Biochemist: The target is a bacterial DUF6984 domain-containing protein: MTLNYKIRPRMLRTEEDLLIRVLLSSQQNKLDFLRQLDIALVSDMQDGGMGSIRFVCDENRHLGRAIVEADYVDSDDVLVSIVVNVDQNERLFEVDMWKVNFLPLRRYPSPEAVTIKKPV

The starting minibinder is: SIAEKVDRYSEAVEREDPKDVKARVLADEELVEAFEKHGILLNFTEDNDEYIRSSLRHILRLLRKALQ

In silico complex, binder last:
Amino acid sequence: MTLNYKIRPRMLRTEEDLLIRVLLSSQQNKLDFLRQLDIALVSDMQDGGMGSIRFVCDENRHLGRAIVEADYVDSDDVLVSIVVNVDQNERLFEVDMWKVNFLPLRRYPSPEAVTIKKPV
Amino acid sequence: SIAEKVDRYSEAVEREDPKDVKARVLADEELVEAFEKHGILLNFTEDNDEYIRSSLRHILRLLRKALQ
């Protein structure tokens, strides 16, 4: 067994799981995505504390496309952009969170606090 | 056009060293002026690749939408 100490896989936190399920709620193939979530391991991305996570996979893969975009207003009244990305094979790749002032996330979004934009 | 330039940088962000792409973006006077015109901040506070790539992806996406 080989540990990759640069990537520390973990299960989704409850708040992440709840958020991602809502973000995926309008996808045509949501059953496949929900199945992926049920067994998902993730790692924290080094994004300056903005809360982005990468879905861990042993396969060689790269960013494919965004499938969901959403907005969230953090507790300091600053806009956070949330994007769910899939890889080149249409499998969950990352949840990318980015705060427009480049500062760390103050509060993780609850599902009711996000405004989902049209799927791309 | 600026839109075509944004598209080229957006492709580069995903394929190339993000530090190199960041340097080229910040040195591109036409592009920086466009970011400023549309109120898009360029306040990079970290120097790691994932942060830079994510930040570049997002600011280029914001600019692309503003140009539509």
């Amino acid at each position: 067994m080989t540990l990759n100490y640069k990537i520390r896989p973990r299960m989704l936190r409850t708040e992440e799981d709840l958020l991602i399920r809502v973000l995926l709620s309008s996808q045509q193939n949501k059953l496949d995505f929900l199945r992926q979530l049920d067994i998902a391991l993730v790692s924290d991305m080094q994004d300056g504390g903005m809360g982005s996570i990468r879905f861990v996979c042993d396969e060689n893969r790269h960013l494919g496309r965004a499938i969901v975009e959403a907005d969230y207003v953090d507790s300091d009244d600053v806009l956070v952009s949330i994007v769910v990305n899939v890889d080149q094979n249409e499998r969950l790749f990352e949840v990318d969170m980015w705060k427009v002032n480049f500062l760390p996330l103050r509060r993780y979004p609850s599902p009711e606090a996000v405004t989902i934009k049209k799927p791309v | 056009s600026i839109a075509e330039k944004v598209d080229r940088y957006s492709e580069a962000v995903e394929r190339e060293d993000p530090k190199d792409v960041k340097a080229r973006v910040l040195a591109d006077e036409e592009l920086v002026e466009a970011f400023e015109k549309h109120g898009i901040l360029l306040n990079f506070t970290e120097d790691n690749d994932e942060y830079i790539r994510s930040s570049l992806r997002h600011i280029l996406r914001l600019l692309r939408k503003a140009l539509q």

Structural biologist: Every structure and binding outcome we discuss is a computed prediction, not a measurement.

Biochemist: Can I order N48E+E50D without worrying about losing binding?

Structural biologist: Yes, binding is predicted to improve, so this becomes the incumbent. Binder Glu48, in a loop, rests against target Gln46, which asparagine only grazed. Asp50, in the binder's fourth helix, still packs against target Met45 and Gln46, though without glutamate's hydrogen bond to the Gln46 backbone. Either substitution could be responsible.

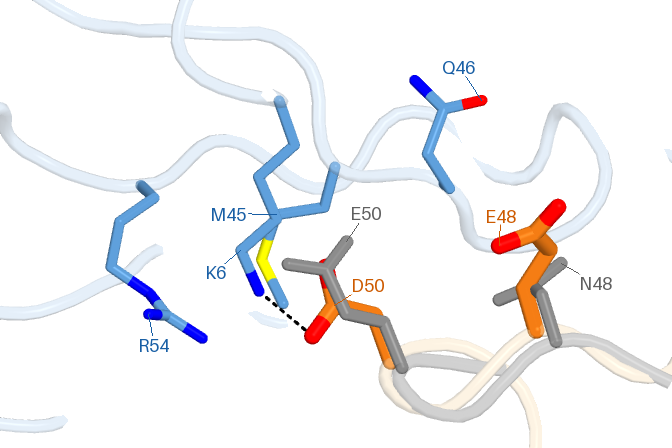
N48E+E50D near target Met45 and Gln46, with old side chains gray, new ones orange and target residues blue. Here and below, any dashes link polar atoms that lie close in one sampled model; only those that persist from model to model count as bonds in the text.

Biochemist: Consider Y51F. Does it raise, lower or preserve binding?

Structural biologist: It raises predicted binding and is carried forward. Position 51, also in the fourth helix, keeps its backbone hydrogen bond to target Gln46 and its packing against Asp47 and Met50, while trading Gly48 for Phe102. Without the hydroxyl, the ring probably suits these largely nonpolar neighbors better.

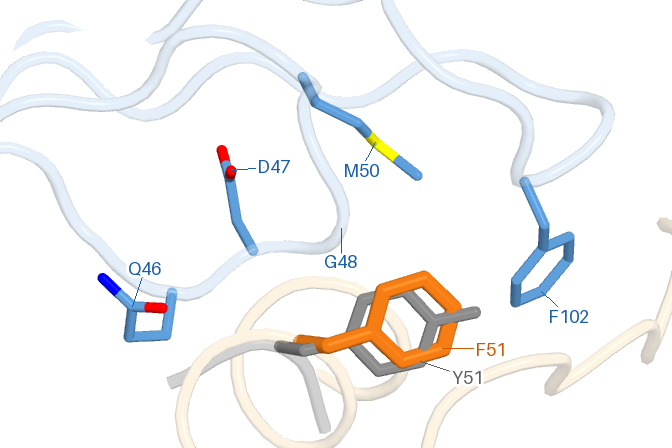
Y51F with target Gln46, Asp47, Gly48, Met50 and Phe102.

Biochemist: What's the verdict on F44L+R61Q?

Structural biologist: Unfavorable: weaker predicted binding. Leucine at loop position 44 still meets target Phe102, but Gln61 loses arginine's light touch on target Ala66, Glu69 and Val83. Binder Lys65 also loses its salt bridge to Glu69. I can't separate the two substitutions' effects.

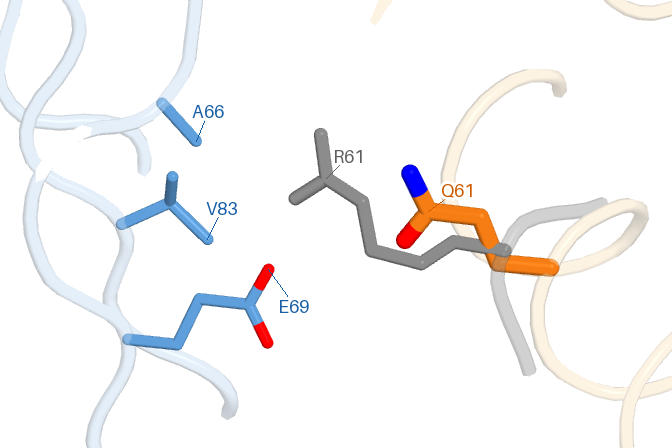
R61Q with target Ala66, Glu69 and Val83.

Biochemist: Which binds more tightly, F51L+S54I or the incumbent?

Structural biologist: The incumbent, by a wide predicted margin. The variant has no reliable placement on the target. It removes both the binder's Phe51 ring and the Ser54 hydroxyl that bonded to target Asp96, and this round cannot say which matters.

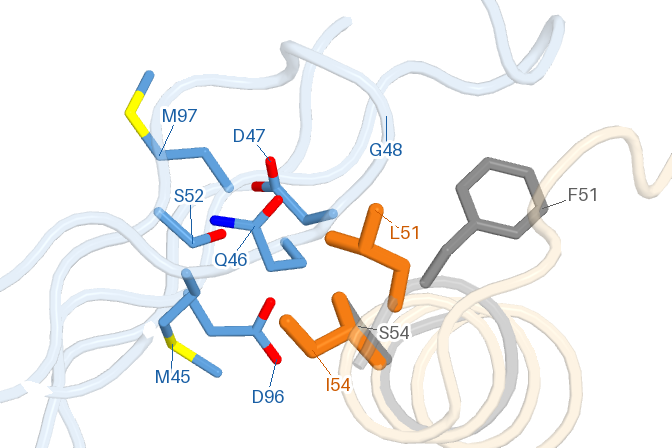
F51L+S54I laid onto the earlier design's pose, near target Met45, Gln46, Asp47 and Asp96.

Biochemist: Would the binder bind better or worse after H58S?

Structural biologist: Worse, according to the prediction. Binder His58 reaches from the fourth helix to the target's strands, hydrogen-bonding to Ser81 and Asp96 and packing against Trp98. Serine keeps only the Trp98 contact, presumably being too short for the rest.

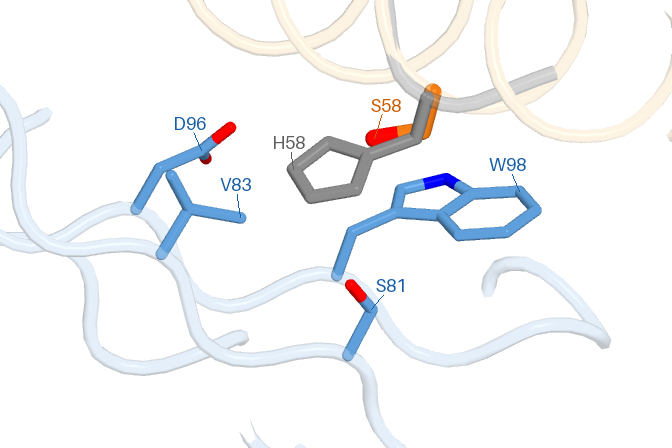
H58S with target Ser81, Val83, Asp96 and Trp98.

Biochemist: Is N43D safe to order?

Structural biologist: No, binding is expected to drop sharply. The binder's loop residue Asn43 lies against target Phe102, whereas aspartate hardly reaches it, and binder Ser55 loses its hold on target Trp98. The two side chains are similar in size, so I suspect a negative charge is unwelcome beside that ring.

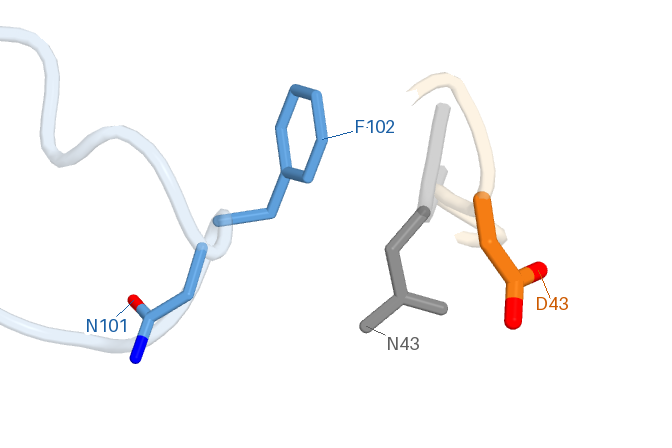
N43D with target Asn101 and Phe102.

Biochemist: Does D50L raise, lower or preserve binding?

Structural biologist: It lowers predicted binding greatly, leaving no trustworthy model of the complex. In the incumbent, binder Asp50 packs against target Met45 and Gln46 and now also hydrogen-bonds to the Gln46 backbone. Leucine's side chain cannot make that bond, which suggests this spot needs a polar group.

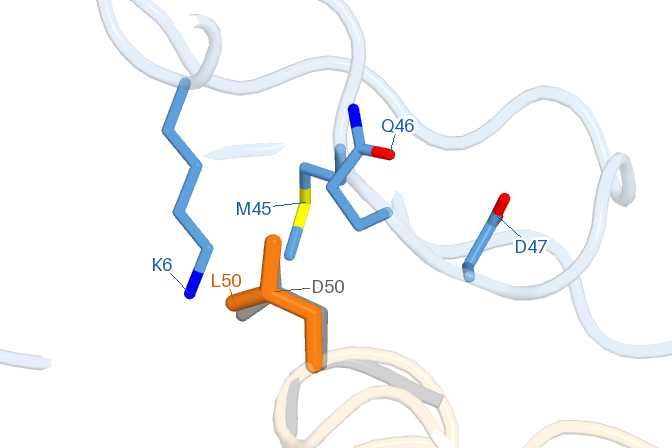
D50L laid onto the earlier design's pose, near target Met45, Gln46 and Asp47.

Biochemist: And the verdict on L41I?

Structural biologist: Indifferent: no real predicted change, so Leu41 stays. Leucine in this binder loop packs against target Asn101 and Phe102, while isoleucine only brushes Val100 and Phe102. New contacts from binder Asn43 to the Asn101 backbone, and from binder Ile59 to Phe102, may compensate.

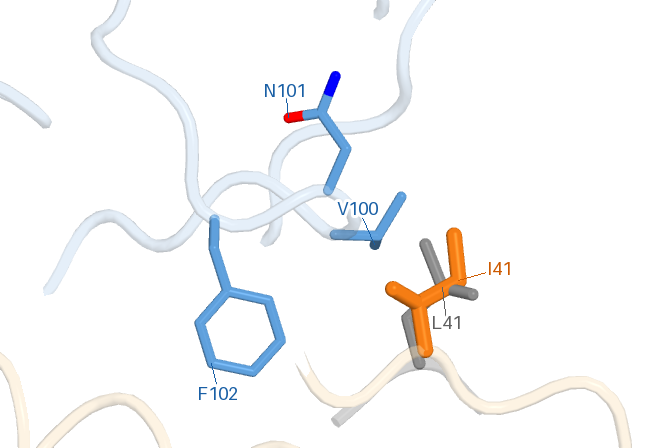
L41I with target Val100, Asn101 and Phe102.

Biochemist: Compare S54D+R61I with the incumbent. Which binds more tightly?

Structural biologist: The incumbent is predicted to, by far, and the variant finds no convincing orientation. Binder Ser54 hydrogen-bonds to target Asp96, so an aspartate there would plausibly be repelled. Ile61 also removes a positive charge near target Glu69, so the blame may be shared.

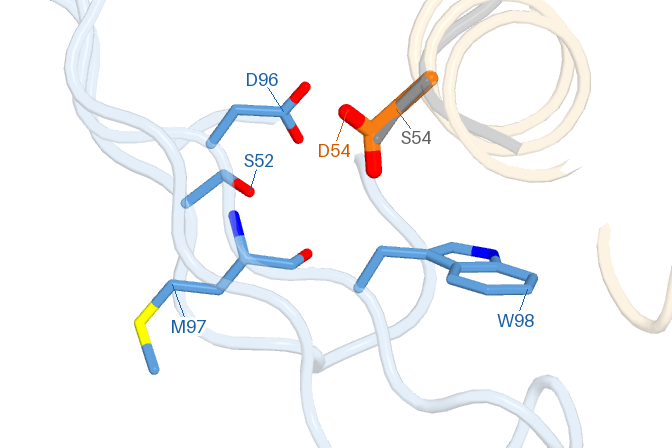
S54D laid onto the earlier design's pose, near target Ser52, Asp96 and Trp98.

Biochemist: Better or worse after E48W+R61Y?

Structural biologist: Worse, in the model. Binder Trp48 keeps the contact with target Gln46 and adds Gly48. Tyr61 hydrogen-bonds to target Glu69, but binder Lys65 loses its salt bridge there. That may outweigh the new contacts, though neither substitution is tested alone.

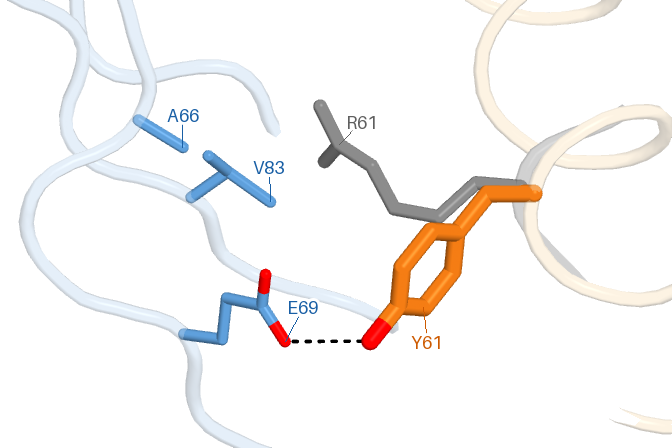
R61Y with target Ala66, Glu69 and Val83.

Biochemist: Can I order L42M+F51S without losing binding?

Structural biologist: No, expect a large drop. Binder position 42 only skims target Phe102 with either side chain. Ser51, however, loses phenylalanine's packing against target Met50 and Phe102, along with the backbone bond to Gln46, and binder Phe44 leaves Phe102 too. The missing ring is the likelier cause.

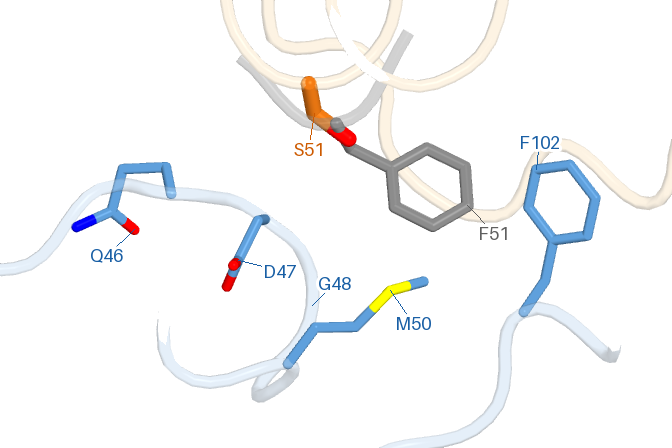
F51S with target Gln46, Asp47, Met50 and Phe102.

Biochemist: Consider E48Q+S54I. What does it do to binding?

Structural biologist: It raises predicted binding, giving a new incumbent. Binder Gln48 sits on target Gln46 as glutamate did. Ile54 gives up serine's hydrogen bond but packs against target Met45 and Asp96, while binder His58 loses its bond to Asp96 and gains contact with Val83. Added nonpolar packing or one less negative charge could explain the gain. Since Ile54 is tolerated here, F51L is the likelier culprit in the earlier pairing.

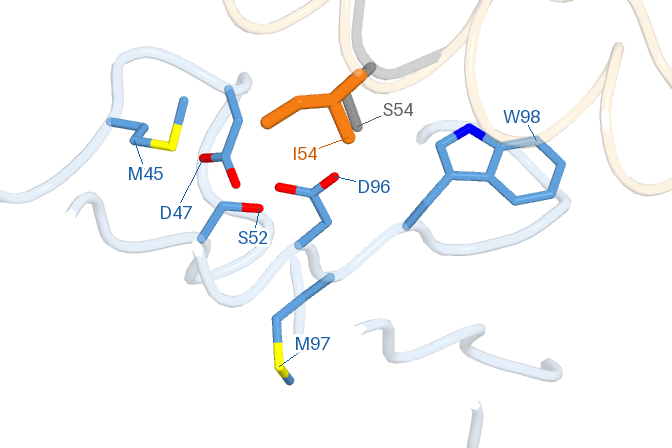
S54I with target Met45, Asp47, Ser52 and Asp96.

Biochemist: What's the verdict on E33A+L62R?

Structural biologist: Favorable: stronger predicted binding, and both are kept. Position 33, in the binder's third helix, makes no lasting target contact before or after. Arg62 lies against target Trp98, as leucine did. Arginine can stack on aromatic rings, but the contacts don't explain the improvement.

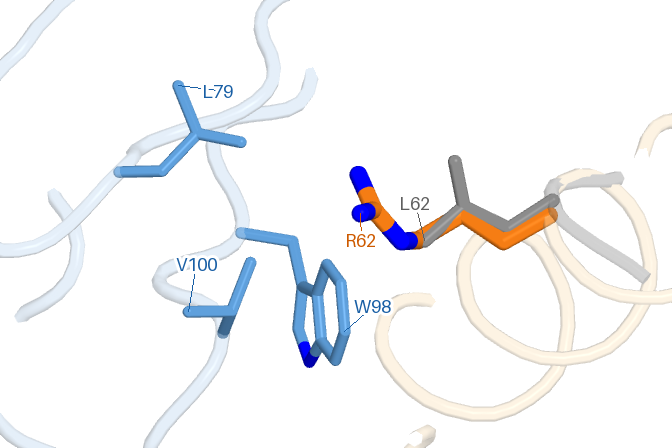
L62R with target Leu79, Trp98 and Val100.

Biochemist: Which binds more tightly, L42F+R57G or the incumbent?

Structural biologist: The incumbent, with a large predicted lead. Gly57 abolishes the binder's salt bridges to target Glu94 and Asp96, and glycine may also loosen the fourth helix. Phe42 loses leucine's faint contact with target Phe102, and binder Asn43 slips off that ring. I suspect the lost arginine most, though it isn't isolated.

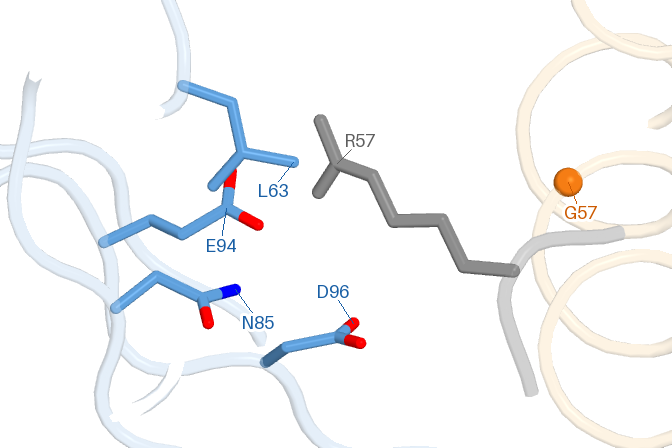
R57G with target Leu63, Asn85, Glu94 and Asp96.

Biochemist: Would binding be better or worse after F44W+I54Y?

Structural biologist: Much worse, the prediction says, with no dependable bound arrangement. Binder Phe44 fits against target Phe102, and Ile54 against Met45 and Asp96. Both replacements are bulkier, so crowding at either site is plausible.

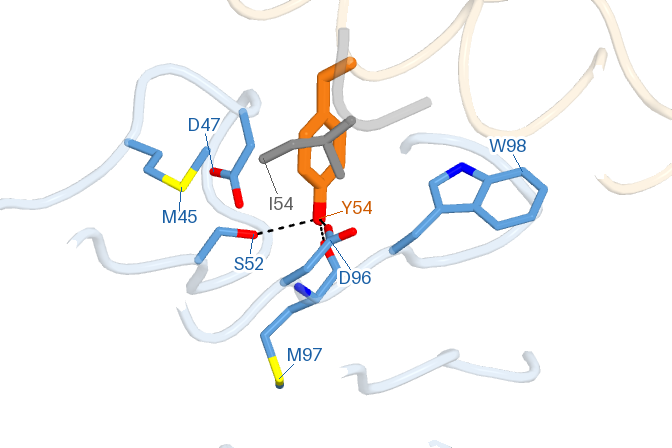
I54Y laid onto the earlier design's pose, near target Met45, Asp47 and Asp96.

Biochemist: Can I order E14D without worrying?

Structural biologist: Yes, predicted binding holds steady, though without a gain Glu14 stays. Both acids reach target Leu63 from the binder's first helix, so the extra length seems unimportant.

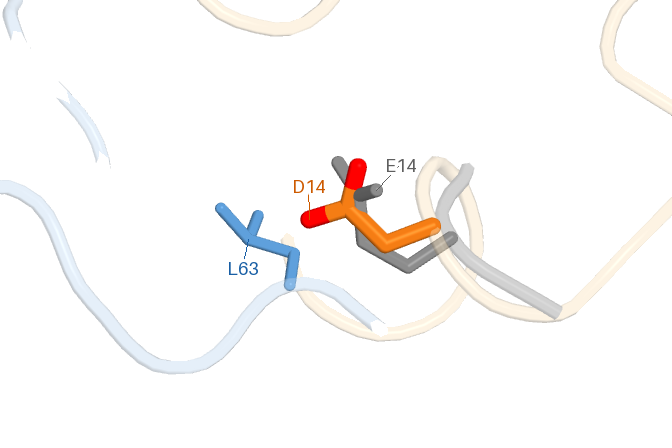
E14D with target Leu63.

Biochemist: Which design comes out best overall?

Structural biologist: The one carrying E33A+N48Q+E50D+Y51F+S54I+L62R. It is predicted to bind far better than the start, with a confidently modelled interface.

Its sequence is: SIAEKVDRYSEAVEREDPKDVKARVLADEELVAAFEKHGILLNFTEDQDDFIRISLRHILRRLRKALQ

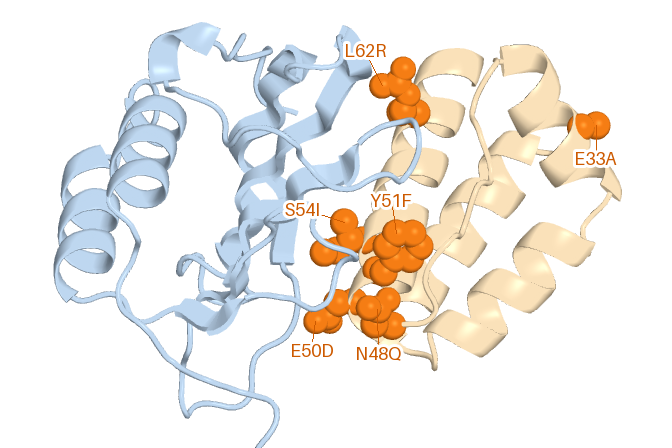
The whole final complex, with the target pale blue, the binder pale orange and side chains that differ from the start as orange spheres.

Biochemist: So what does this target want from a binder?

Structural biologist: The predictions favor an interface carried by the fourth helix and the loop before it. Against the target's Met45 to Met50 loop, they favor binder Asp50 for hydrogen bonding, Phe51 for aromatic packing and a moderately sized hydrophobic residue, isoleucine, at 54. Along the target's strands, they favor binder His58 against Ser81, Asp96 and Trp98, with Ile59 and Arg62 also covering Trp98. Positive side chains suit the target's acids: Arg57 pairs with Glu94 and Asp96, and Arg61 and Lys65 with Glu69. Target Phe102 is best met by neutral binder residues, including Asn43 and Phe44.

Binder positions 14 and 41 tolerate the conservative swaps tried. The clearest things to avoid are aspartate at 43, leucine at 50 and serine at 58. On evidence from paired substitutions only, the predictions also discourage losing the ring at 51, putting an acid or a large aromatic at 54, and removing the arginines at 57 and 61.